Biochemist: A phenylalanine stands out on one strand of this target, a polymerase nucleotidyl transferase domain-containing protein from Actinomycetes. What does the surface around it ask of a nanobody?

The target sequence is: MPKASATPETRAIRDLLAARHLEFEDLLRKYGATSPKLFGSVARGVAHAGSDIDILVEMDPSDGNLLMRASGLMEECRSLFGRDVDIFPLQLLRRPVADTALVDAVAL

The starting nanobody is: EVQLVESGGGLVQPGRSLTLSCAASGFGVTMWDFGWYRQAPGKQRELVAAISDWQRDFADSVKGRFTISRDNAKNSIYLQMNSLRPEDTALYYCAAPIGEPALYYWGQGTQVTVSS

A model of the two together, with the target as the first chain:
Amino acid sequence: MPKASATPETRAIRDLLAARHLEFEDLLRKYGATSPKLFGSVARGVAHAGSDIDILVEMDPSDGNLLMRASGLMEECRSLFGRDVDIFPLQLLRRPVADTALVDAVAL
Amino acid sequence: EVQLVESGGGLVQPGRSLTLSCAASGFGVTMWDFGWYRQAPGKQRELVAAISDWQRDFADSVKGRFTISRDNAKNSIYLQMNSLRPEDTALYYCAAPIGEPALYYWGQGTQVTVSS
Repeated sequence: MPKASATPETRAIRDLLAARHLEFEDLLRKYGATSPKLFGSVARGVAHAGSDIDILVEMDPSDGNLLMRASGLMEECRSLFGRDVDIFPLQLLRRPVADTALVDAVAL
Repeated sequence: EVQLVESGGGLVQPGRSLTLSCAASGFGVTMWDFGWYRQAPGKQRELVAAISDWQRDFADSVKGRFTISRDNAKNSIYLQMNSLRPEDTALYYCAAPIGEPALYYWGQGTQVTVSS
């Protein structure tokens, strides 16, 4: 098992996400979010102290304002995990930004 | 360089009005959805108003009292706050999910204090 593939902070964050998985799924349902994926430094395995947890989700735009729903989910996730969390609905991102984020994305 | 700069906060009496401004630079305000957030000491951050091309949405606590608009010529987003209450006291800031890589860009905030 290659230890050099992820930093200790990355492993701690992934363990936290796994430990709170059921609560996280409840929040996803509350805000109409599906298909959660990690991206950014945590997904790449290079997180450090102070790194945010960046999560892509899918949200159907017909179910309500994407920024309102993403922001509600983001604040409850920050409370749940005790860390900075940013939620990005794929439908809110410009295509080049979404394509870049998906390259490294890791399904949750 | 992307920047969001809030202004228009201040000390006001209950029942009065304020208009907050969010001036954007480095991108056009028609390109993204925007939100006005607030956070009072010891409280969780709250999105109070959001604007997109097609709709405006508000937190229940401010519906009917706050409105949100954009001015493309000034590249700015405005929050009109009417019938202000002491519980509206908070640091107000605007944000958008913009940038490369994807980031939420946040302003520094403007303080609104509603007090007798």

Structural biologist: We can compare each mutant with the current lead, the best design up to that point. The complexes are all computer models, so the binding outcomes are predictions rather than measurements.

Biochemist: Does Trp32Gln with Phe34Met disrupt the binder's association with the target?

Structural biologist: Yes, predicted association is weaker. The binder's CDR1 loses two aromatic side chains, but neither design docks convincingly, so contacts cannot explain the drop. The starting design stays.

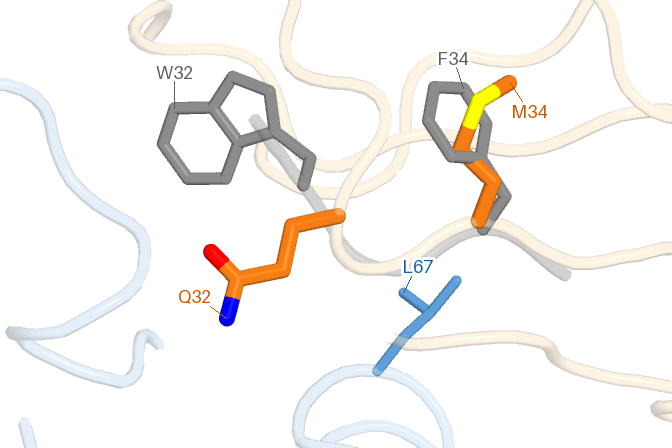
Trp32Gln and Phe34Met near target Leu67, with the old binder overlaid on the new pose, old side chains gray, new ones orange and target residues blue. Each close-up shows one of several predicted models, with close polar atoms joined by dashes; some don't hold up in repeat predictions, and the text doesn't count them.

Biochemist: Label the Trp32Asn, Asp57Thr, Tyr104Arg mutant as gain, loss or neutral for binding.

Structural biologist: A predicted loss. All three CDRs change, and the nanobody still finds no definite place on the target, leaving no contacts to interpret.

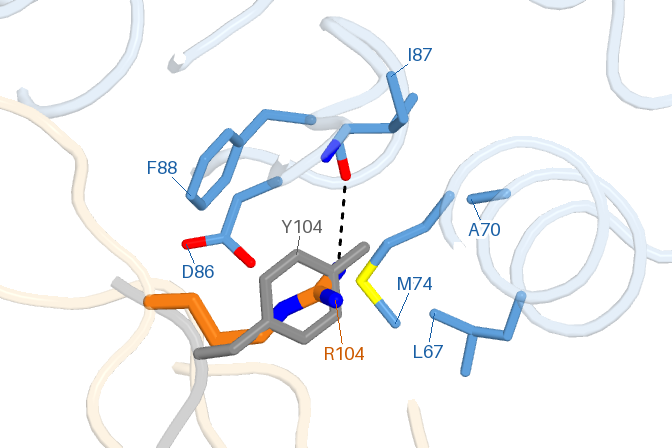
Tyr104Arg with target Met74, Asp86, Ile87 and Phe88.

Biochemist: I wonder how Asp33Met with Pro97Gln affects recognition of the target.

Structural biologist: Modelled recognition suffers. CDR1 gives up a charge and CDR3 a rigid proline, but the docking remains uncertain, and so does the cause.

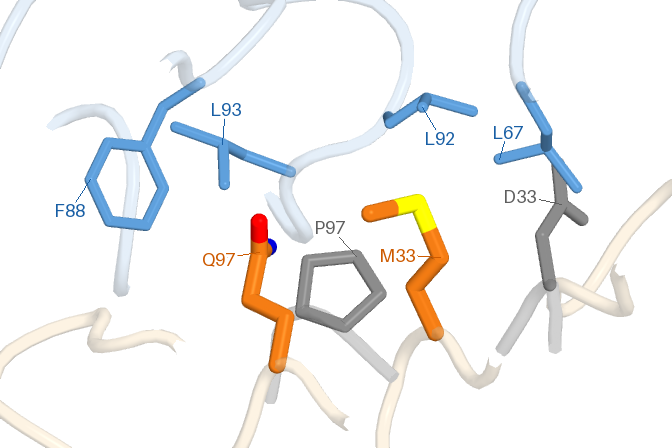
Pro97Gln and Asp33Met with target Leu67, Phe88, Leu92 and Leu93.

Biochemist: Could Leu103Lys cost the binder some of its grip?

Structural biologist: No, the predicted grip tightens greatly, and the nanobody now settles into a defined position. Its new CDR3 lysine only grazes target Phe88, so direct contact explains little. Perhaps a charged side chain, preferring water, helps orient the loop. This mutant becomes the current lead.

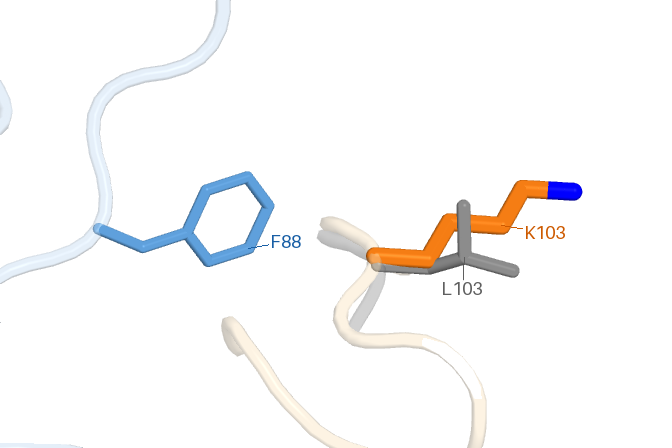
Leu103Lys beside target Phe88.

Biochemist: Does Phe58Tyr disrupt the association?

Structural biologist: No, predicted association is essentially unaffected. Either ring at this CDR2 position just brushes target Met68, so the added hydroxyl seems to offer little. Binder Pro97 loses its contact with target Phe88 at no evident net cost. The mutation is not kept.

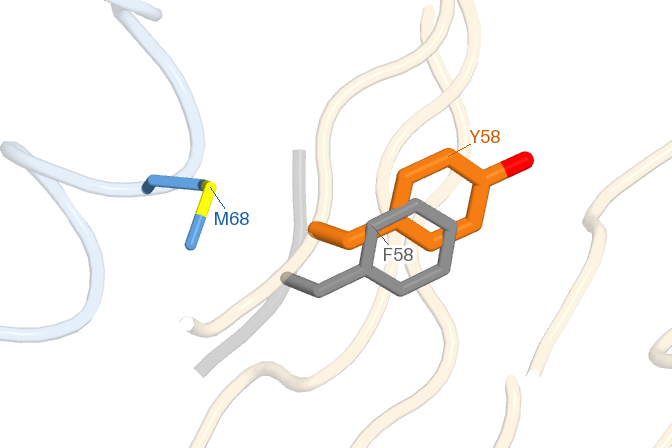
Phe58Tyr beside target Met68.

Biochemist: Is Tyr104Ile a gain, a loss or neutral?

Structural biologist: A large predicted loss. In the current lead, this CDR3 tyrosine lies against target Met74, Asp86 and Phe88 and hydrogen-bonds to the backbone of target Ile87. With isoleucine, the docking becomes unreliable. A shorter, purely nonpolar side chain probably cannot reach or satisfy the strand's polar groups.

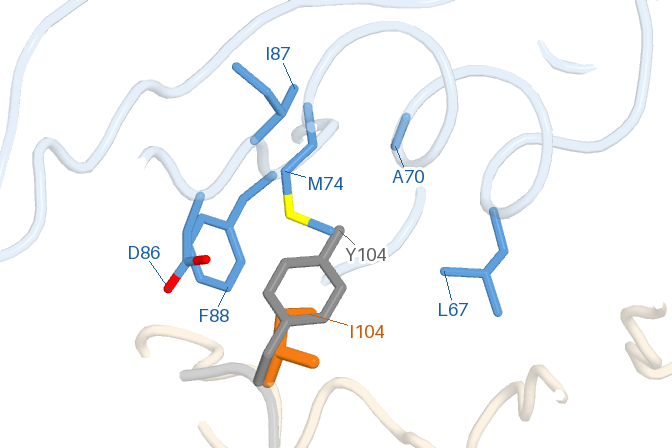
Tyr104Ile overlaid on the earlier pose, with target Met74, Asp86, Ile87 and Phe88.

Biochemist: Help me understand what Ala50Lys, Asp57Asn and Phe58Arg together do to recognition.

Structural biologist: It suffers badly in the prediction. All three original CDR2 residues touch target Met68, the phenylalanine only lightly, and binder Asp57 hydrogen-bonds to target Asn65. The mutant has no settled placement. Two long, positive side chains may suit that methionine poorly, though no mutation can be singled out.

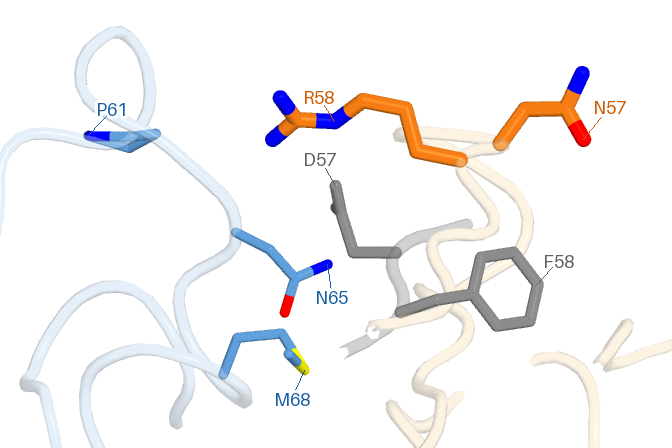
Asp57Asn and Phe58Arg overlaid on the earlier pose, with target Pro61, Asn65 and Met68.

Biochemist: Could Ala102Ile with Tyr104Arg cost some grip?

Structural biologist: Yes, the computed grip loosens sharply, and no clear binding arrangement remains. In the current lead, binder Ala102 nestles against target Phe39, Phe88 and Leu93, and binder Tyr104 shares that Phe88. Changing both may unsettle CDR3, but their effects cannot be separated here.

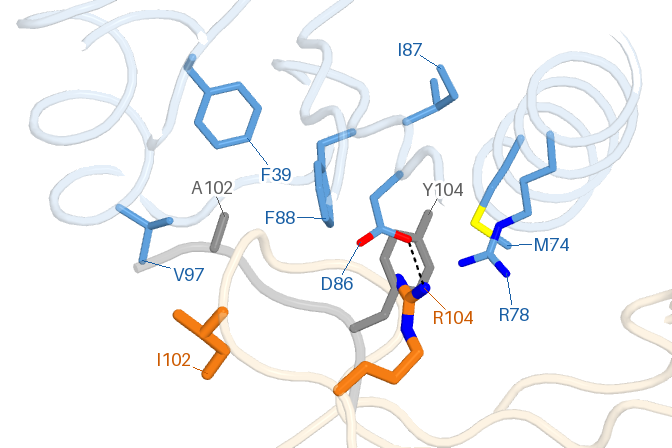
Tyr104Arg and Ala102Ile with target Phe39, Met74, Asp86 and Phe88.

Biochemist: Does combining Ala50Ile, Lys103Ile and Tyr104Leu disrupt association?

Structural biologist: Yes, predicted association is severely disrupted, with no dependable docking. The binder enlarges an alanine that rests on target Met68, gives up the helpful lysine and loses the tyrosine's hydrogen bond. Any of these could outweigh the added hydrophobic surface.

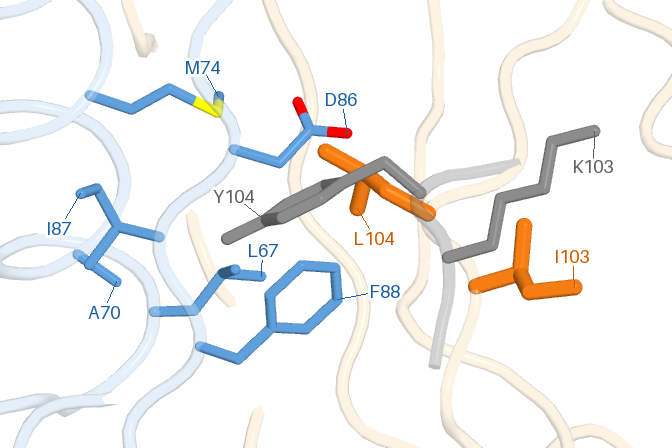
Tyr104Leu and Lys103Ile overlaid on the earlier pose, with target Met74, Ile87 and Phe88.

Biochemist: How would you label Arg56Pro, Asp57Thr and Tyr104Arg together: gain, loss or neutral?

Structural biologist: A large predicted loss, leaving the binder's position unresolved. Binder Arg56 has no lasting target contact, though proline could distort CDR2. The other mutations replace the hydrogen-bond partners of target Asn65 and Ile87, so there are several possible causes.

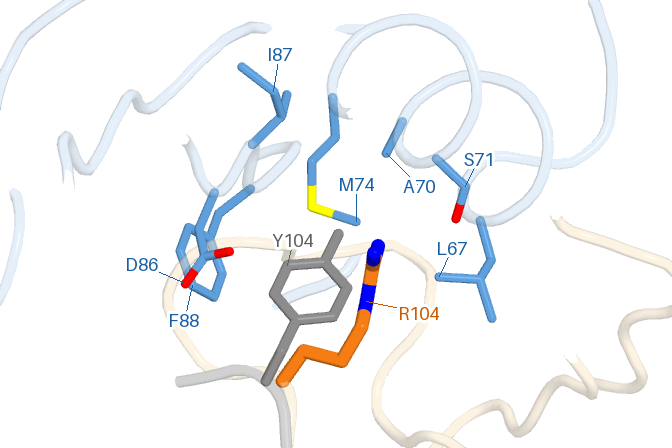
Tyr104Arg overlaid on the earlier pose, with target Ser71, Met74, Asp86 and Phe88.

Biochemist: I wonder what Trp32Glu with Pro97His does to recognition.

Structural biologist: Predicted recognition suffers greatly. In the current lead, binder Trp32 leans on target Arg94, and binder Pro97 sits among target Leu67, Phe88 and Leu92. Glutamate could in principle pair with that arginine, but no convincing complex emerges. The larger, more polar histidine may fit the hydrophobic patch poorly.

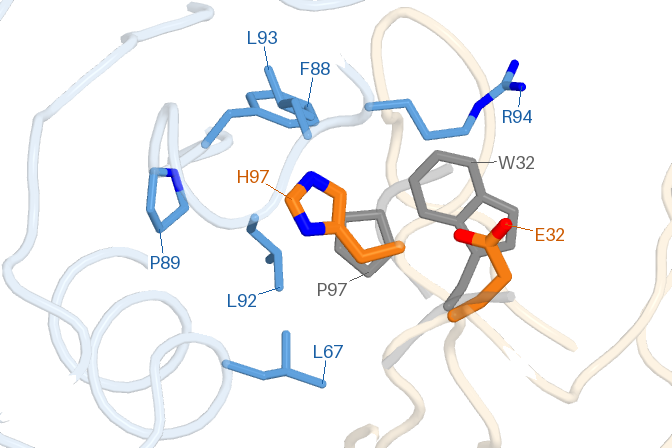
Pro97His and Trp32Glu overlaid on the earlier pose, with target Leu67, Phe88, Leu92 and Arg94.

Biochemist: Could Trp32Tyr, Asp57Thr and Tyr104Arg together weaken the grip?

Structural biologist: Yes, the expected grip is much looser, and the docking is uncertain. Binder position 32 stays aromatic, but the residues meeting target Arg94, Asn65 and the Phe88 strand all change at once, so the blame cannot be assigned.

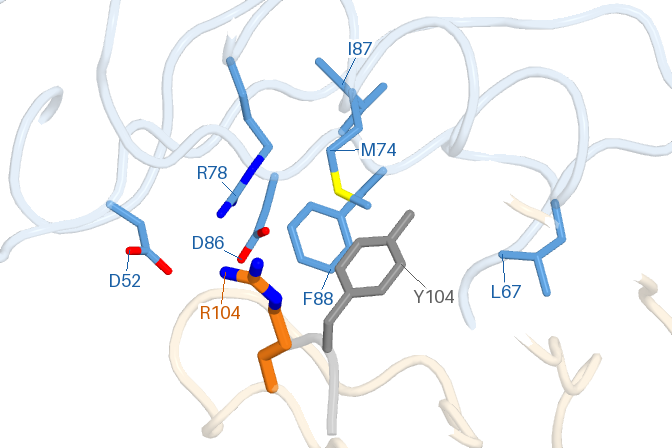
Tyr104Arg overlaid on the earlier pose, with target Met74, Arg78, Asp86 and Phe88.

Biochemist: Does Gly99Pro with Ala102Ile disrupt association?

Structural biologist: No, association is promoted in the model. Binder Gly99 only skims target Val97, whereas proline rests against both Leu93 and Val97. Binder Ile102 meets the same target residues as the alanine, Phe39, Phe88 and Leu93, with a larger side chain. Fuller hydrophobic packing and a stiffer CDR3 are plausible reasons, though the credit belongs to the pair. Both join Lys103 in the current lead.

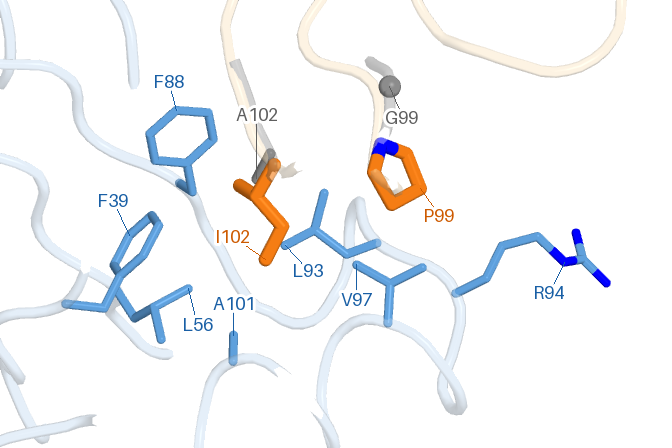
Ala102Ile and Gly99Pro with target Phe39, Phe88, Leu93 and Val97.

Biochemist: Label Gly35Ala with Ile102Met as gain, loss or neutral.

Structural biologist: A large predicted loss. In CDR1, alanine presses on target Leu67, which glycine hardly reaches. Binder Met102 keeps the isoleucine's partners and adds target Ala101. These extra contacts do not explain the result, although crowding by the new methyl or methionine's flexibility might.

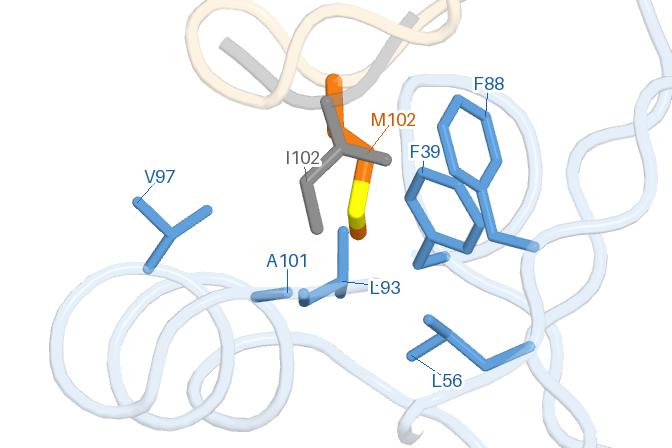
Ile102Met with target Phe39, Phe88, Leu93 and Ala101.

Biochemist: Can you help me understand how Tyr104Arg alone affects recognition?

Structural biologist: Modelled recognition suffers heavily. The tyrosine still lies against target Met74, Asp86 and Phe88 and bonds to the Ile87 backbone, while the arginine mutant cannot be placed reliably. In this background, arginine apparently cannot replace the ring and its hydroxyl.

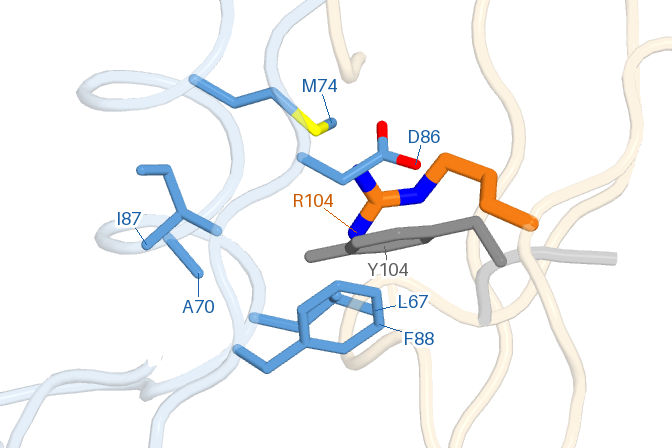
Tyr104Arg overlaid on the earlier pose, with target Met74, Asp86, Ile87 and Phe88.

Biochemist: Could Ser52Arg, Asp57Thr and Tyr104Arg together cost the binder some grip?

Structural biologist: No, the predicted grip tightens, and all three enter the current lead. In CDR2, Ser52 has no consistent partner, but Arg52 lies along target Leu92 and hydrogen-bonds to its backbone. Binder Thr57 keeps the hydrogen bond to target Asn65 and shifts its packing to Met68. Binder Arg104 gives up target Ile87 and Phe88, retains Met74 and forms a salt bridge with Asp86.

Elsewhere, binder Tyr37 and Trp106 come against target Met74. Binder Tyr37 loses its hydrogen bond to target Ser71, and binder Asp33 and Ala50 ease off target Leu92 and Met68, respectively.

Since Tyr104Arg alone fares so poorly, the CDR2 pair makes the difference. Arg52 may supply an anchor that lets the salt bridge form. The earlier mutants carrying Thr57 and Arg104 lack it, but they also differ elsewhere, so that remains an inference.

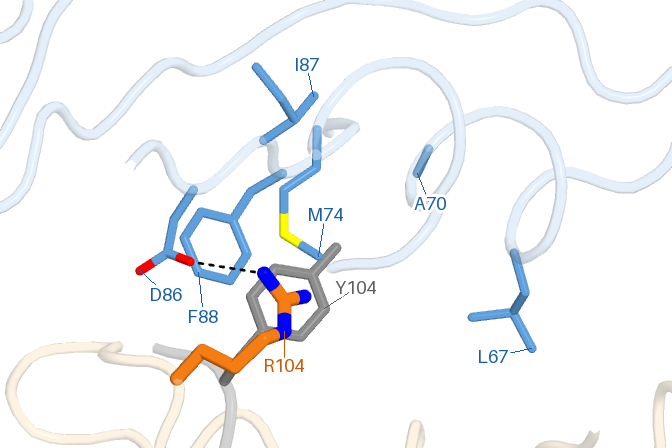
Tyr104Arg with target Leu67, Met74, Asp86 and Phe88.

Biochemist: Does Arg52Glu disrupt association?

Structural biologist: Yes, predicted association is badly disrupted, and the defined docking disappears. Glutamate is shorter and cannot donate a hydrogen bond to the backbone of target Leu92 as arginine can, which fits an anchoring role for binder Arg52.

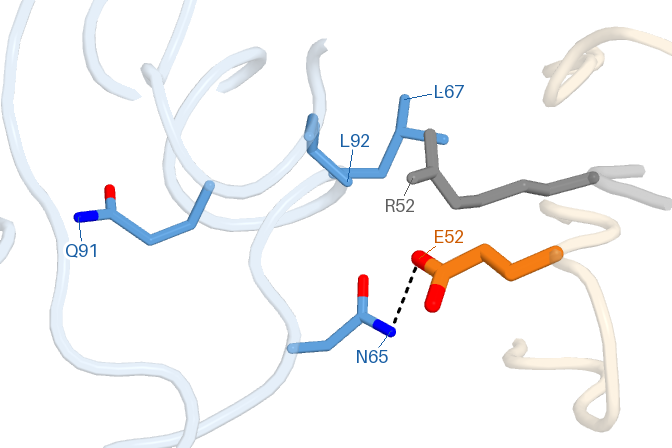
Arg52Glu with target Asn65, Leu67, Gln91 and Leu92.

Biochemist: Gain, loss or neutral for Glu100Ser?

Structural biologist: A large computed loss. This CDR3 glutamate has no persistent target contact, and serine merely brushes target Thr100, so local contacts do not account for it. The interface seems to shift: binder Tyr37 and Arg104 lose their packing against target Ser71 and Met74, respectively, and binder Arg52 approaches the similarly charged target Arg94. Binder Gln44 gains a hydrogen bond to the backbone of target Glu75, and binder Ile102 gains contact with target Leu93, apparently without compensating.

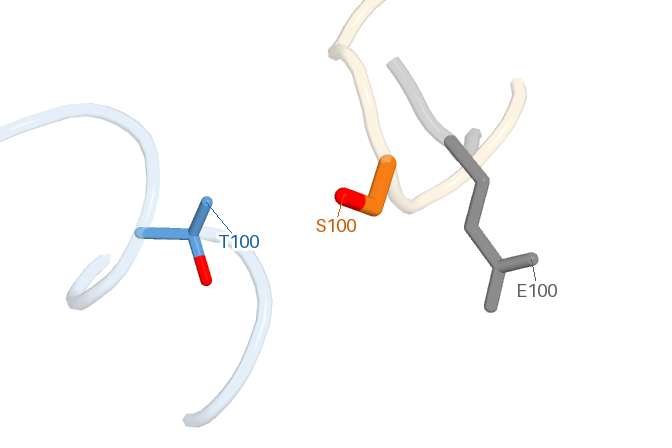
Glu100Ser beside target Thr100.

Biochemist: I wonder how recognition responds to Asp33Ile with Phe58Tyr.

Structural biologist: It is predicted to suffer greatly. Binder Asp33 lightly touches target Leu67 and Leu92, while isoleucine settles onto Leu67. Binder Tyr58 grazes target Met68, which the phenylalanine no longer steadily reaches. Again binder Gln44 bonds to the backbone of target Glu75 and binder Tyr37 leaves target Ser71, suggesting a similar shift. Phe58Tyr is neutral in an earlier lead, which casts suspicion on Asp33Ile without proving it responsible.

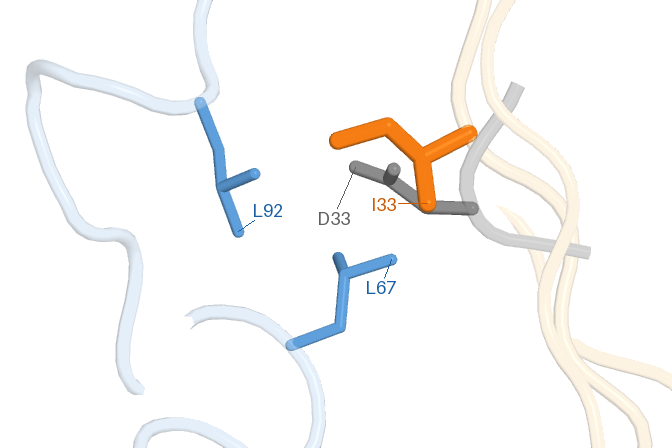
Asp33Ile with target Leu67 and Leu92.

Biochemist: Which design comes out best overall?

Structural biologist: The one carrying Ser52Arg, Asp57Thr, Gly99Pro, Ala102Ile, Leu103Lys and Tyr104Arg. It is predicted to bind far better than the start, with a confidently modelled interface.

Its sequence is: EVQLVESGGGLVQPGRSLTLSCAASGFGVTMWDFGWYRQAPGKQRELVAAIRDWQRTFADSVKGRFTISRDNAKNSIYLQMNSLRPEDTALYYCAAPIPEPIKRYWGQGTQVTVSS

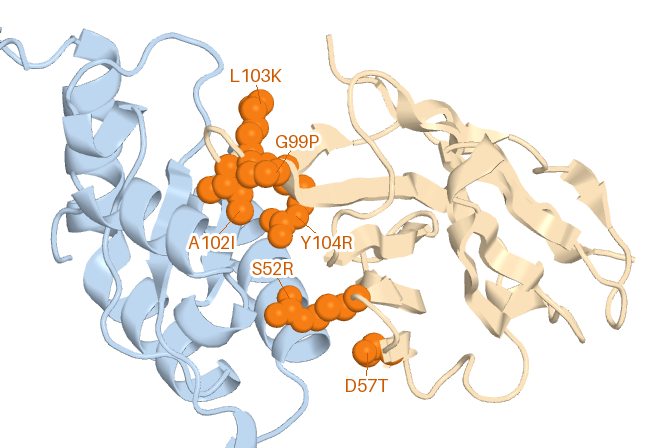
The whole final complex, with the target pale blue, the binder pale orange and side chains that differ from the start as orange spheres.

Biochemist: So what does this target want from a binder?

Structural biologist: The predictions favor hydrophobic packing held in place by polar anchors. In CDR3, that means a rigid Pro99 against target Val97 and a branched Ile102 against target Phe39, Phe88 and Val97. Binder position 104 seems to need a side chain that both covers target Met74 and makes a polar link to the strand: tyrosine to the Ile87 backbone or, with the CDR2 changes, arginine to Asp86.

In CDR2, they favor a long hydrogen-bond donor, Arg52, for the backbone of target Leu92, and a small polar residue at binder position 57 for target Asn65. Binder Asp53 adds a salt bridge to target Arg94.

The framework also carries the modelled interface, although no mutant tests these residues. Binder Tyr37, Leu47 and Trp106 between them cover the target's helical Leu67, Met68, Ser71 and Met74. Binder Gln44 and Arg45 meet target Glu75, the arginine forming a salt bridge despite the nearby positive charge of target Arg78.

The predictions also favor keeping binder Glu100 and Lys103, however little they touch the target. They argue against aliphatic replacements at binder positions 103 and 104, glutamate at 52, and Arg104 without support from CDR2. Nor do they reward hydrophobic bulk for its own sake, since the mutants carrying Ile33, or Ala35 with Met102, add local contact and still fare much worse.